# A nanobody against a Uma2 family endonuclease

The nanobody covers a patch of a Uma2 family endonuclease from Acidobacteriota where a helix lies beside short strands and the loop that joins them. The surface mixes histidines, tryptophans and acidic side chains with exposed backbone. All structures and binding outcomes here are predictions, and none has been checked by experiment.

Target sequence: MATATPLPISVSEYLHTSYRPDCDYVDGIIEERNLGELDHAAMQGALMQWFSQHAREWGIHVYPEIRVQVSSTRFRIADICLVSRQAPREQIIQTPPVAVIEILSPEDRRPRYAQRLDDYRHMGVKHIWVIDPATRKGFDCSSRDWIETSHFVVSGSPVHLDLAALFAAIDEDHAR

Starting nanobody: EVQLVESGGGLVQAGGSLRLSCVASGIDISGSILAWYRQPPGNERDWVATIVEERTYYADSVKGRFTVSRDNAKNTLYLQMNSLEPEDTATYYCWDSRGQIWGQGTLVTVSS

Co-folded model of the target and the binder:
């Protein structure tokens, strides 16, 4: 990306402009997202498959690559959002999702994710999960600490993810 | 092969207690997310409780009355049900995340 300081874009202009691929908006600045390679795509697909098969029973919707308004001047494109079926339907998510899941790509940096995670926390998201396909590690980032875990659970809910089982399923599918 | 077998169901009067067991074979439950669900007659299956490592989670309708626990050495999941109400009448199922498998269920009937 060029290092020149671009002119600020208004929220209105951002919302009325089509970006390909979809971009984050951070206080007047358009932030491009790195497209994932096979590992990122495989993880995103596996997560969508896992949550979709349980979504009705678990009382959630699962949405990939969805725009979330985390504050009046900040928008993030979440890799995966889990949304309560009781929540209002919103074209741009403004009601805090039940959970947000972010999948690291090789070019992602932890300081950049720290800002994204703080945005979700400020918005009121209670469950923020980060998965690194390269190391096969998962982190519960709902607090400011990155707590390594392979078991993700939404409090007071049947919603869960067994990360080790998910990677095993991906590996079996890719076996040749 | 992986199997989950529930037991401990039966007929009990309101206010009573039951303890359900779910014995696993073919899989080591110590690394799993384990859950209890129930299906009331003629209704959809509802989540009851989850245990993962030392953490437990409960549906609002059973909080304070039901306790989920496990014994990894016996490869067994438990549900202690106290202060039972007629609306707790259901077939109770256990679930294991690693096997992605249900047991066959055990029927609990709570009479008024």
């Amino acid at each position: 990306m060029a290092t020149a300081t671009p002119l600020p874009i208004s929220v209105s202009e951002y919302l009325h402009t089509s970006y390909r691929p979809d971009c984050d908006y951070v206080d007047g600045i358009i932030e491009e997202r790195n497209l994932g390679e096979l590992d990122h795509a495989a993880m995103q697909g596996a997560l969508m498959q896992w949550f979709s098969q349980h979504a009705r029973e678990w009382g959630i919707h699962v949405y990939p690559e969805i725009r979330v308004q985390v504050s009046s001047t900040r928008f993030r494109i979440a890799d995966i959002c889990l949304v309560s079926r009781q929540a209002p339907r919103e074209q741009i998510i403004q009601t805090p999702p039940v959970a947000v899941i972010e999948i690291l790509s090789p070019e992602d940096r932890r300081p950049r994710y720290a800002q994204r995670l703080d945005d979700y926390r400020h918005m009121g998201v209670k469950h923020i999960w980060v998965i690194d396909p390269a190391t096969r590690k998962g982190f519960d980032c709902s607090s400011r600490d990155w707590i390594e875990t392979s078991h993700f659970v939404v409090s007071g809910s049947p919603v869960h993810l067994d990360l080790a089982a998910l990677f095993a399923a991906i590996d079996e599918d890719h076996a040749r | 092969e992986v199997q989950l077998v529930e037991s401990g169901g039966g007929l009990v009067q309101a206010g009573g207690s039951l303890r359900l067991s779910c014995v696993a074979s073919g899989i080591d439950i110590s690394g799993s997310i384990l859950a209890w669900y129930r299906q009331p007659p003629g209704n959809e299956r509802d989540w009851v409780a989850t245990i993962v490592e030392e953490r437990t989670y409960y549906a609002d309708s059973v909080k304070g009355r039901f306790t989920v626990s496990r014994d990894n050495a016996k490869n067994t999941l438990y549900l202690q049900m106290n202060s039972l109400e007629p609306e707790d009448t259901a077939t109770y199922y256990c679930w294991d995340s690693r096997g992605q498998i249900w047991g066959q269920g055990t029927l609990v009937t709570v009479s008024s």

Residues are numbered sequentially along each chain, not by an antibody scheme. Each mutant is built on, and compared with, the best design so far, called the reference. Replacements are always in the binder.

At the start, the binder's CDR1 and CDR2 lie along the target's strands, and CDR3 spans the target's W50, H54, H160 and D162. Binder framework residues join in: W47 rests on the target's G156–P158 loop, while Y37 and R45 reach the target's W58 and E57.

## V52->A

If V52->A is applied to the binder, predicted binding goes up. In CDR2, valine sits against the target's H151, whereas alanine only grazes H151 and V153. The binder's E53 now contacts H151, and its R55 hydrogen bonds to that residue's backbone, so the smaller side chain may let its neighbours settle closer. This mutant becomes the reference.

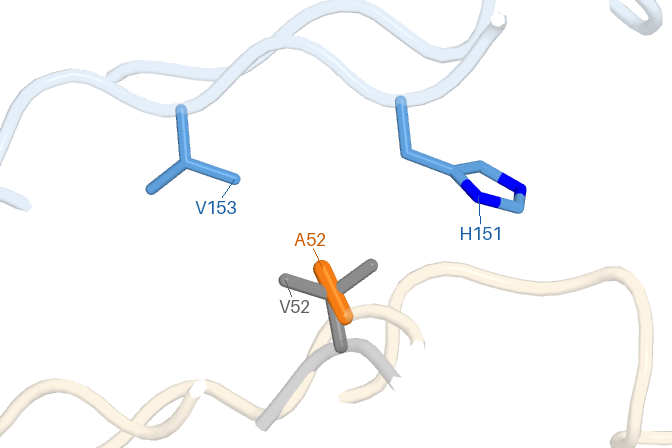
V52->A beside the target's H151 and V153, with the old side chain gray, the new one orange and target residues blue. Only one of the repeated predictions is pictured each time, with dashes for its possible hydrogen bonds; the discussion ignores those that don't recur across predictions.

## W95->L

W95->L: a much worse binder in the prediction. The CDR3 tryptophan lies against the target's H54 and H160, and with leucine no reliable complex emerges. Leucine is also hydrophobic, but probably lacks the broad, flat face needed to span both histidines.

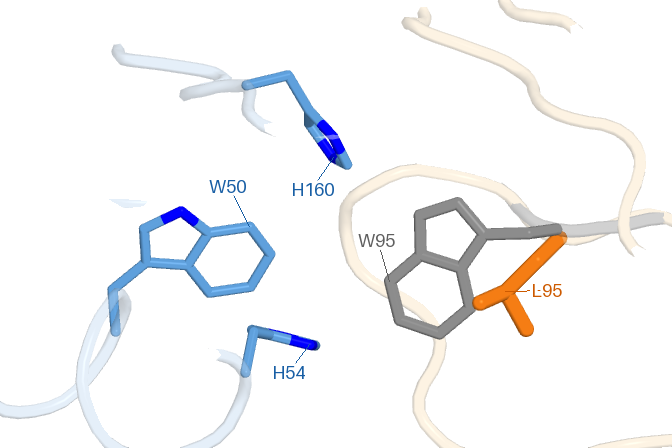
W95->L overlaid on the reference pose, with the target's W50, H54 and H160.

## S97->P

With S97->P, predicted binding comes out far weaker than for the reference. The CDR3 serine touches and hydrogen bonds to the target's D162, while the proline mutant has no dependable placement. Proline removes the hydroxyl and constrains the backbone, and either could matter.

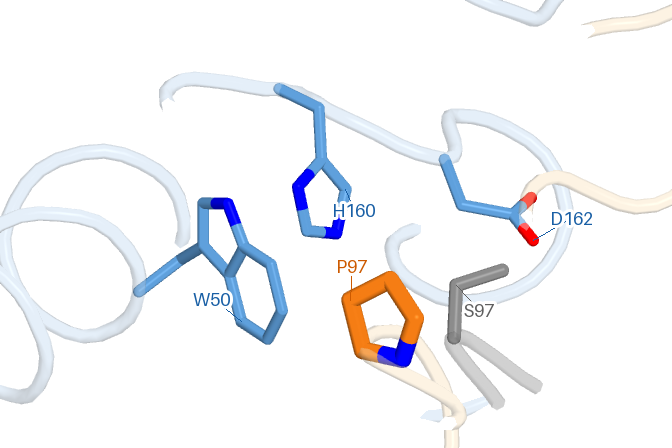
S97->P overlaid on the reference pose, near the target's W50, H160 and D162.

## I33->V

If I33->V is applied, predicted binding drops steeply. This CDR1 isoleucine nestles among the target's H151, H160 and D162, and the valine mutant cannot be placed with confidence. Losing one methyl group may loosen the fit in this reference, though the contacts do not explain so large a fall.

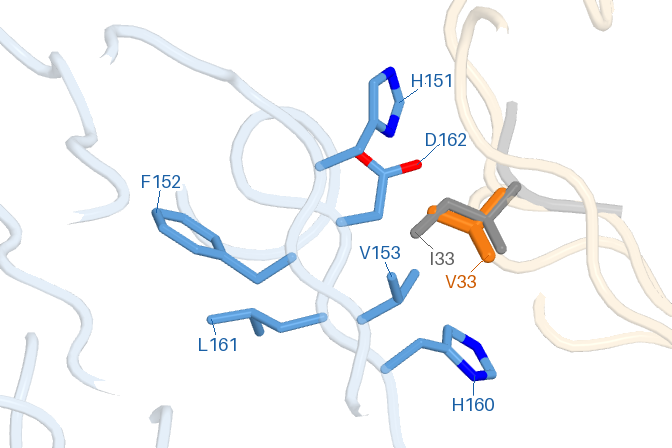
I33->V among the target's H151, H160 and D162.

## Q100->W

Q100->W: a far poorer binder, as modelled. The CDR3 glutamine leans on W50 in the target's helix. Tryptophan could in principle stack there, but no convincing pose results, perhaps because the rigid rings are too bulky.

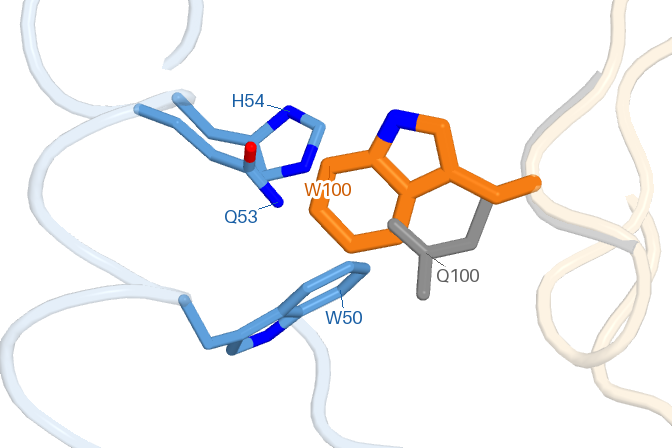
Q100->W overlaid on the reference pose, facing the target's W50, Q53 and H54.

## Y57->F and S97->D

With Y57->F and S97->D, computed binding is far weaker than for the reference. In CDR2, tyrosine covers the target's V153 and S155, while phenylalanine keeps only V153. At binder position 97, aspartate touches the target's W50 and H160 and hydrogen bonds to H160, but puts a negative charge near the target's D162, the serine's former partner.

The pose shifts, and the binder's W95 loses the target's H160. Charge repulsion is a plausible cause, although neither replacement is tested alone.

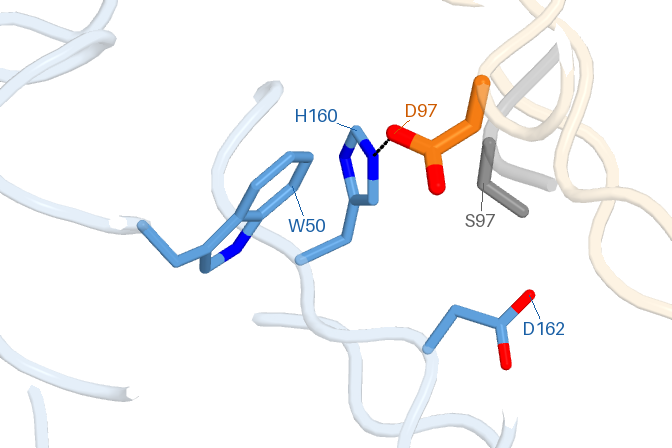
S97->D with the target's W50, H160 and D162.

## Y57->R and R98->Y

If Y57->R and R98->Y are applied together, predicted binding falls sharply. The first swaps the ring lying on the target's V153 and S155 for a long, charged chain. The second removes a CDR3 arginine that only brushes the target's D162 and A165. No trustworthy pose remains to show which replacement is responsible.

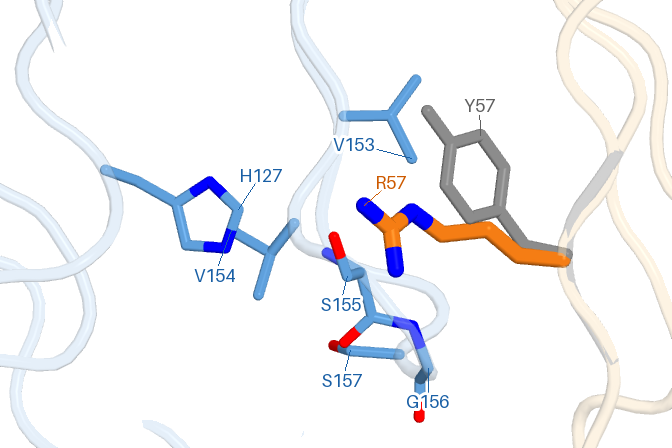
Y57->R overlaid on the reference pose, along the target's V153 to S157.

## I33->Q

I33->Q: a much worse predicted binder. Isoleucine's contacts with the target's H151, H160 and D162 give way to an uncertain placement. Although those neighbours are polar, the space between them may suit a compact hydrocarbon better than a flexible amide.

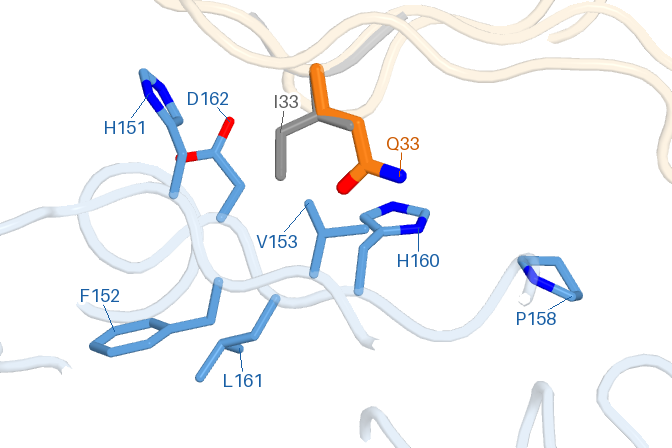
I33->Q overlaid on the reference pose, among the target's H151, H160 and D162.

## Y57->N

With Y57->N, predicted binding comes out stronger than for the reference. Asparagine gives up tyrosine's contact with the target's V153, keeps S155, and hydrogen bonds to the backbone of the target's V154, G156 and S157. The binder's R55 also settles against the target's H151. A short amide that both donates and accepts hydrogen bonds seems well matched to this exposed loop. The replacement is carried forward.

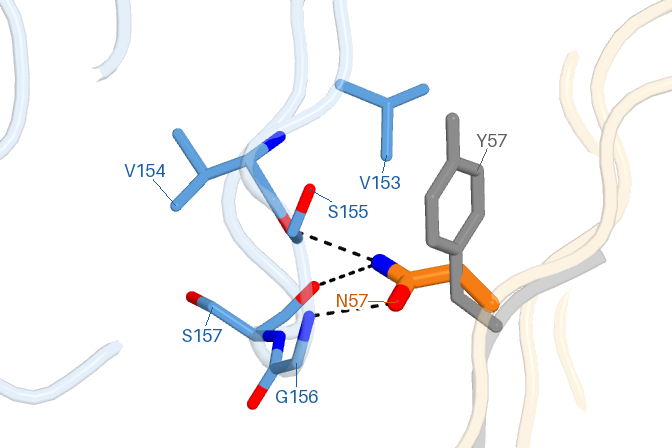
Y57->N at the target's V154, S155, G156 and S157.

## R55->S

If R55->S is applied, predicted binding goes down. The CDR2 arginine rests on the target's H151 and hydrogen bonds to its backbone and to the target's T149. Serine makes no lasting contact, presumably because it is too short to reach the strand.

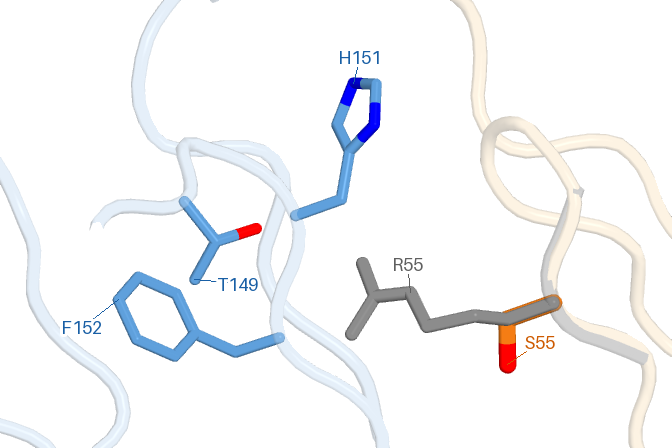
R55->S near the target's T149 and H151.

## D28->T and E53->D

D28->T with E53->D: a better binder by prediction. Binder position 28, in CDR1, has no persistent target contact before or after. At CDR2 position 53, aspartate touches and hydrogen bonds to the target's H151, just as glutamate does.

The binder's S97 gains contact with the target's D162, its A52 loses contact with H151, and its R55 loses both its bond to T149 and its packing against H151. These changes do not clearly explain the gain, and neither replacement can be credited alone. Both enter the reference.

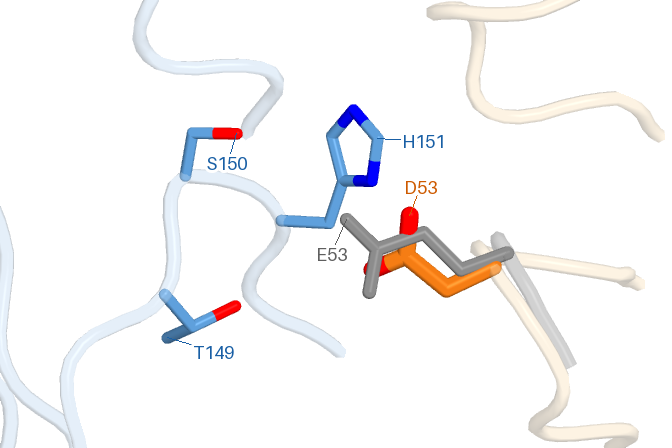
E53->D beside the target's T149, S150 and H151.

## I33->V in the updated reference

With I33->V, predicted binding now comes out about equal to the reference. Valine keeps the target's H151 and H160 but loses D162. The binder's W95 gains contact with H160, and its S97 moves its hydrogen bond from D162 to H160.

The same replacement is very costly before the changes at binder positions 28, 53 and 57, so its effect evidently depends on the rest of the design. The reference keeps isoleucine.

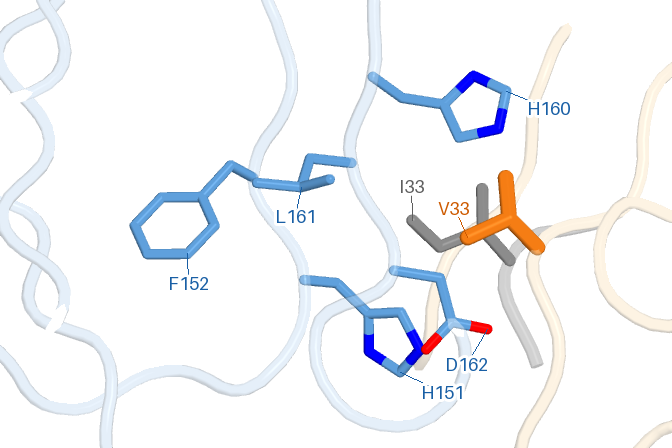
I33->V with the target's H151, H160 and D162.

## S97->K

If S97->K is applied, computed binding goes down a long way. Lysine might be expected to turn serine's hydrogen bond with the target's D162 into a salt bridge, yet no credible complex forms. The site may have too little room for a long side chain, whatever its charge.

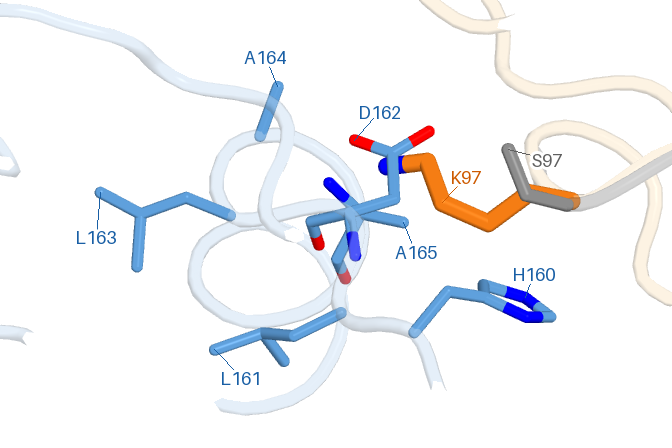
S97->K overlaid on the reference pose, near the target's H160, D162 and A165.

## A52->S and S97->R

A52->S with S97->R: a far worse binder in the model. The first adds a hydroxyl where alanine skims the target's H151 and V153, and the second puts another long cation in place of the serine bonded to the target's D162. The pose becomes unreliable. Crowding at binder position 97 would fit the lysine result, but a contribution from A52->S cannot be excluded.

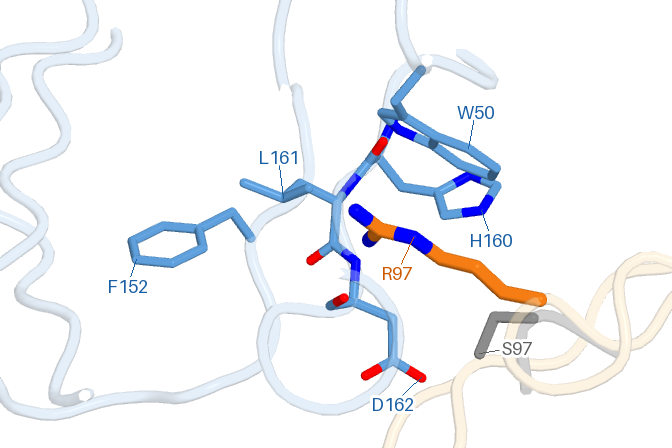
S97->R overlaid on the reference pose, near the target's W50, H160 and D162.

## W95->R

With W95->R, predicted binding is far weaker than for the reference. Arginine trades tryptophan's contact with the target's H54 for a salt bridge to the target's E57. The binder's Y37 also gains a hydrogen bond to E57, and its R98 meets the target's A165. These additions apparently cannot make up for the aromatic face, in line with the leucine result.

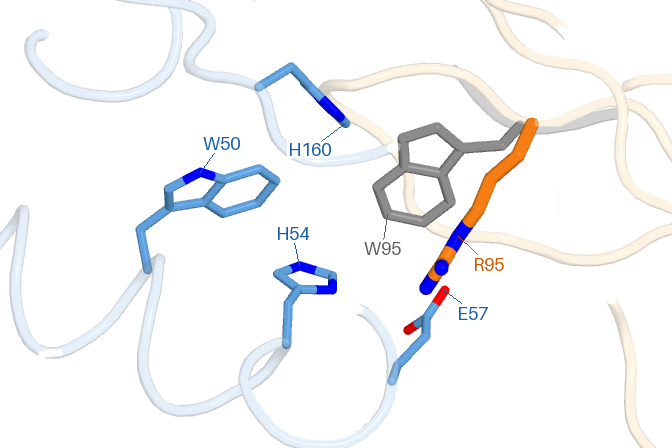
W95->R with the target's W50, H54, E57 and H160.

## S32->Q

If S32->Q is applied, predicted binding goes up. In CDR1, serine lightly touches the target's H151 and D162, and glutamine grazes only D162. The larger changes are in CDR3, where the binder's W95 gains the target's H160 and its S97 leaves D162 to rest on and hydrogen bond to H160.

The benefit may be indirect, but a similar rearrangement accompanies I33->V with no gain, so it is not a full explanation. This mutant becomes the reference.

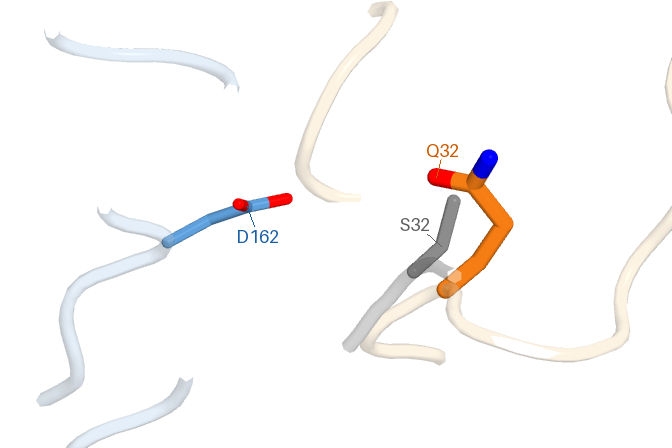
S32->Q beside the target's D162.

## N57->Y

N57->Y: a worse predicted binder. Restoring tyrosine brings back the contact with the target's V153 and keeps S155, but forfeits the backbone hydrogen bonds to V154, G156 and S157. This supports the idea that the loop is better served by polar pairing than by a ring.

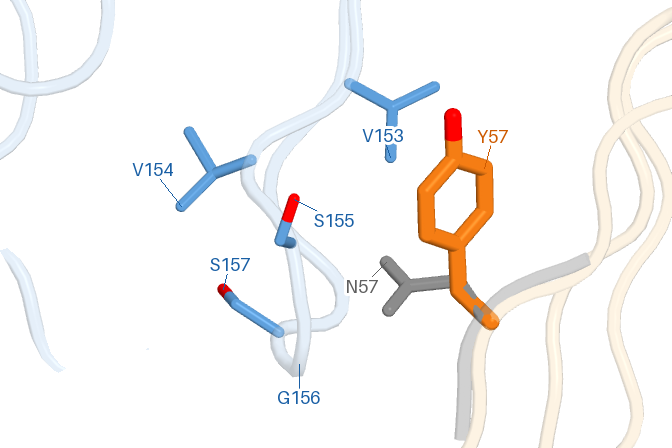
N57->Y along the target's V153 to S157.

## N57->D

With N57->D, predicted binding comes out about level with the reference. Aspartate touches the target's S155 and G156, but keeps a backbone hydrogen bond only to G156, as suits a side chain that accepts without donating. The binder's R45 gains a salt bridge to the target's E57, and its R55 meets the target's V153, which may offset the loss. The reference keeps asparagine.

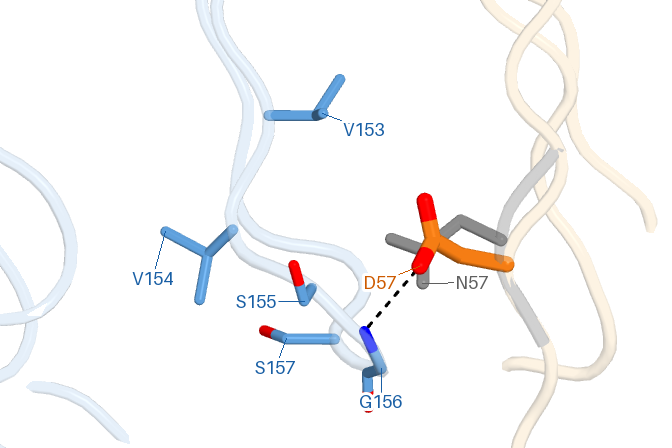
N57->D at the target's S155 and G156 and their neighbours.

## The overall best design

The best design is the reference produced by S32->Q. It carries D28->T, S32->Q, V52->A, E53->D and Y57->N, and is predicted to bind far better than the starting nanobody, with a confidently modelled interface.

Final nanobody: EVQLVESGGGLVQAGGSLRLSCVASGITISGQILAWYRQPPGNERDWVATIADERTNYADSVKGRFTVSRDNAKNTLYLQMNSLEPEDTATYYCWDSRGQIWGQGTLVTVSS

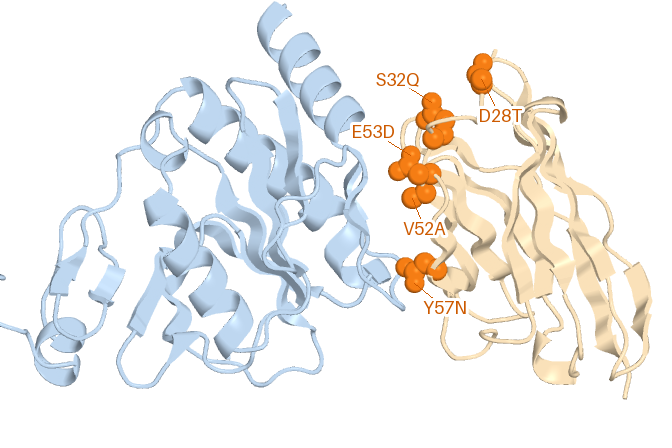
The final complex, with the target pale blue, the binder pale orange and side chains that differ from the start as orange spheres.

## What this target wants from a binder

Around the target's H151, the predictions favor a compact hydrophobic residue at binder position 33, with isoleucine the safest, and alanine over valine at 52. The binder's G31 backbone, D53 and long R55 supply hydrogen bonds to that histidine or its backbone. At the target's V154–P158 loop, the predictions favor a short polar residue at binder position 57, asparagine or aspartate, alongside the framework's W47.

Against the target's H54 and H160, they favor tryptophan at binder position 95 and a small, neutral serine at 97, with the binder's Q100 bonding to H54. Glutamine at binder position 32 helps despite little direct contact.

The predictions argue against leucine or arginine at 95, proline or charged residues at 97, tryptophan at 100, glutamine at 33 and serine at 55. Throughout, they appear to reward a close fit to the histidines and loop backbone more than new charge pairs with the target's acidic residues.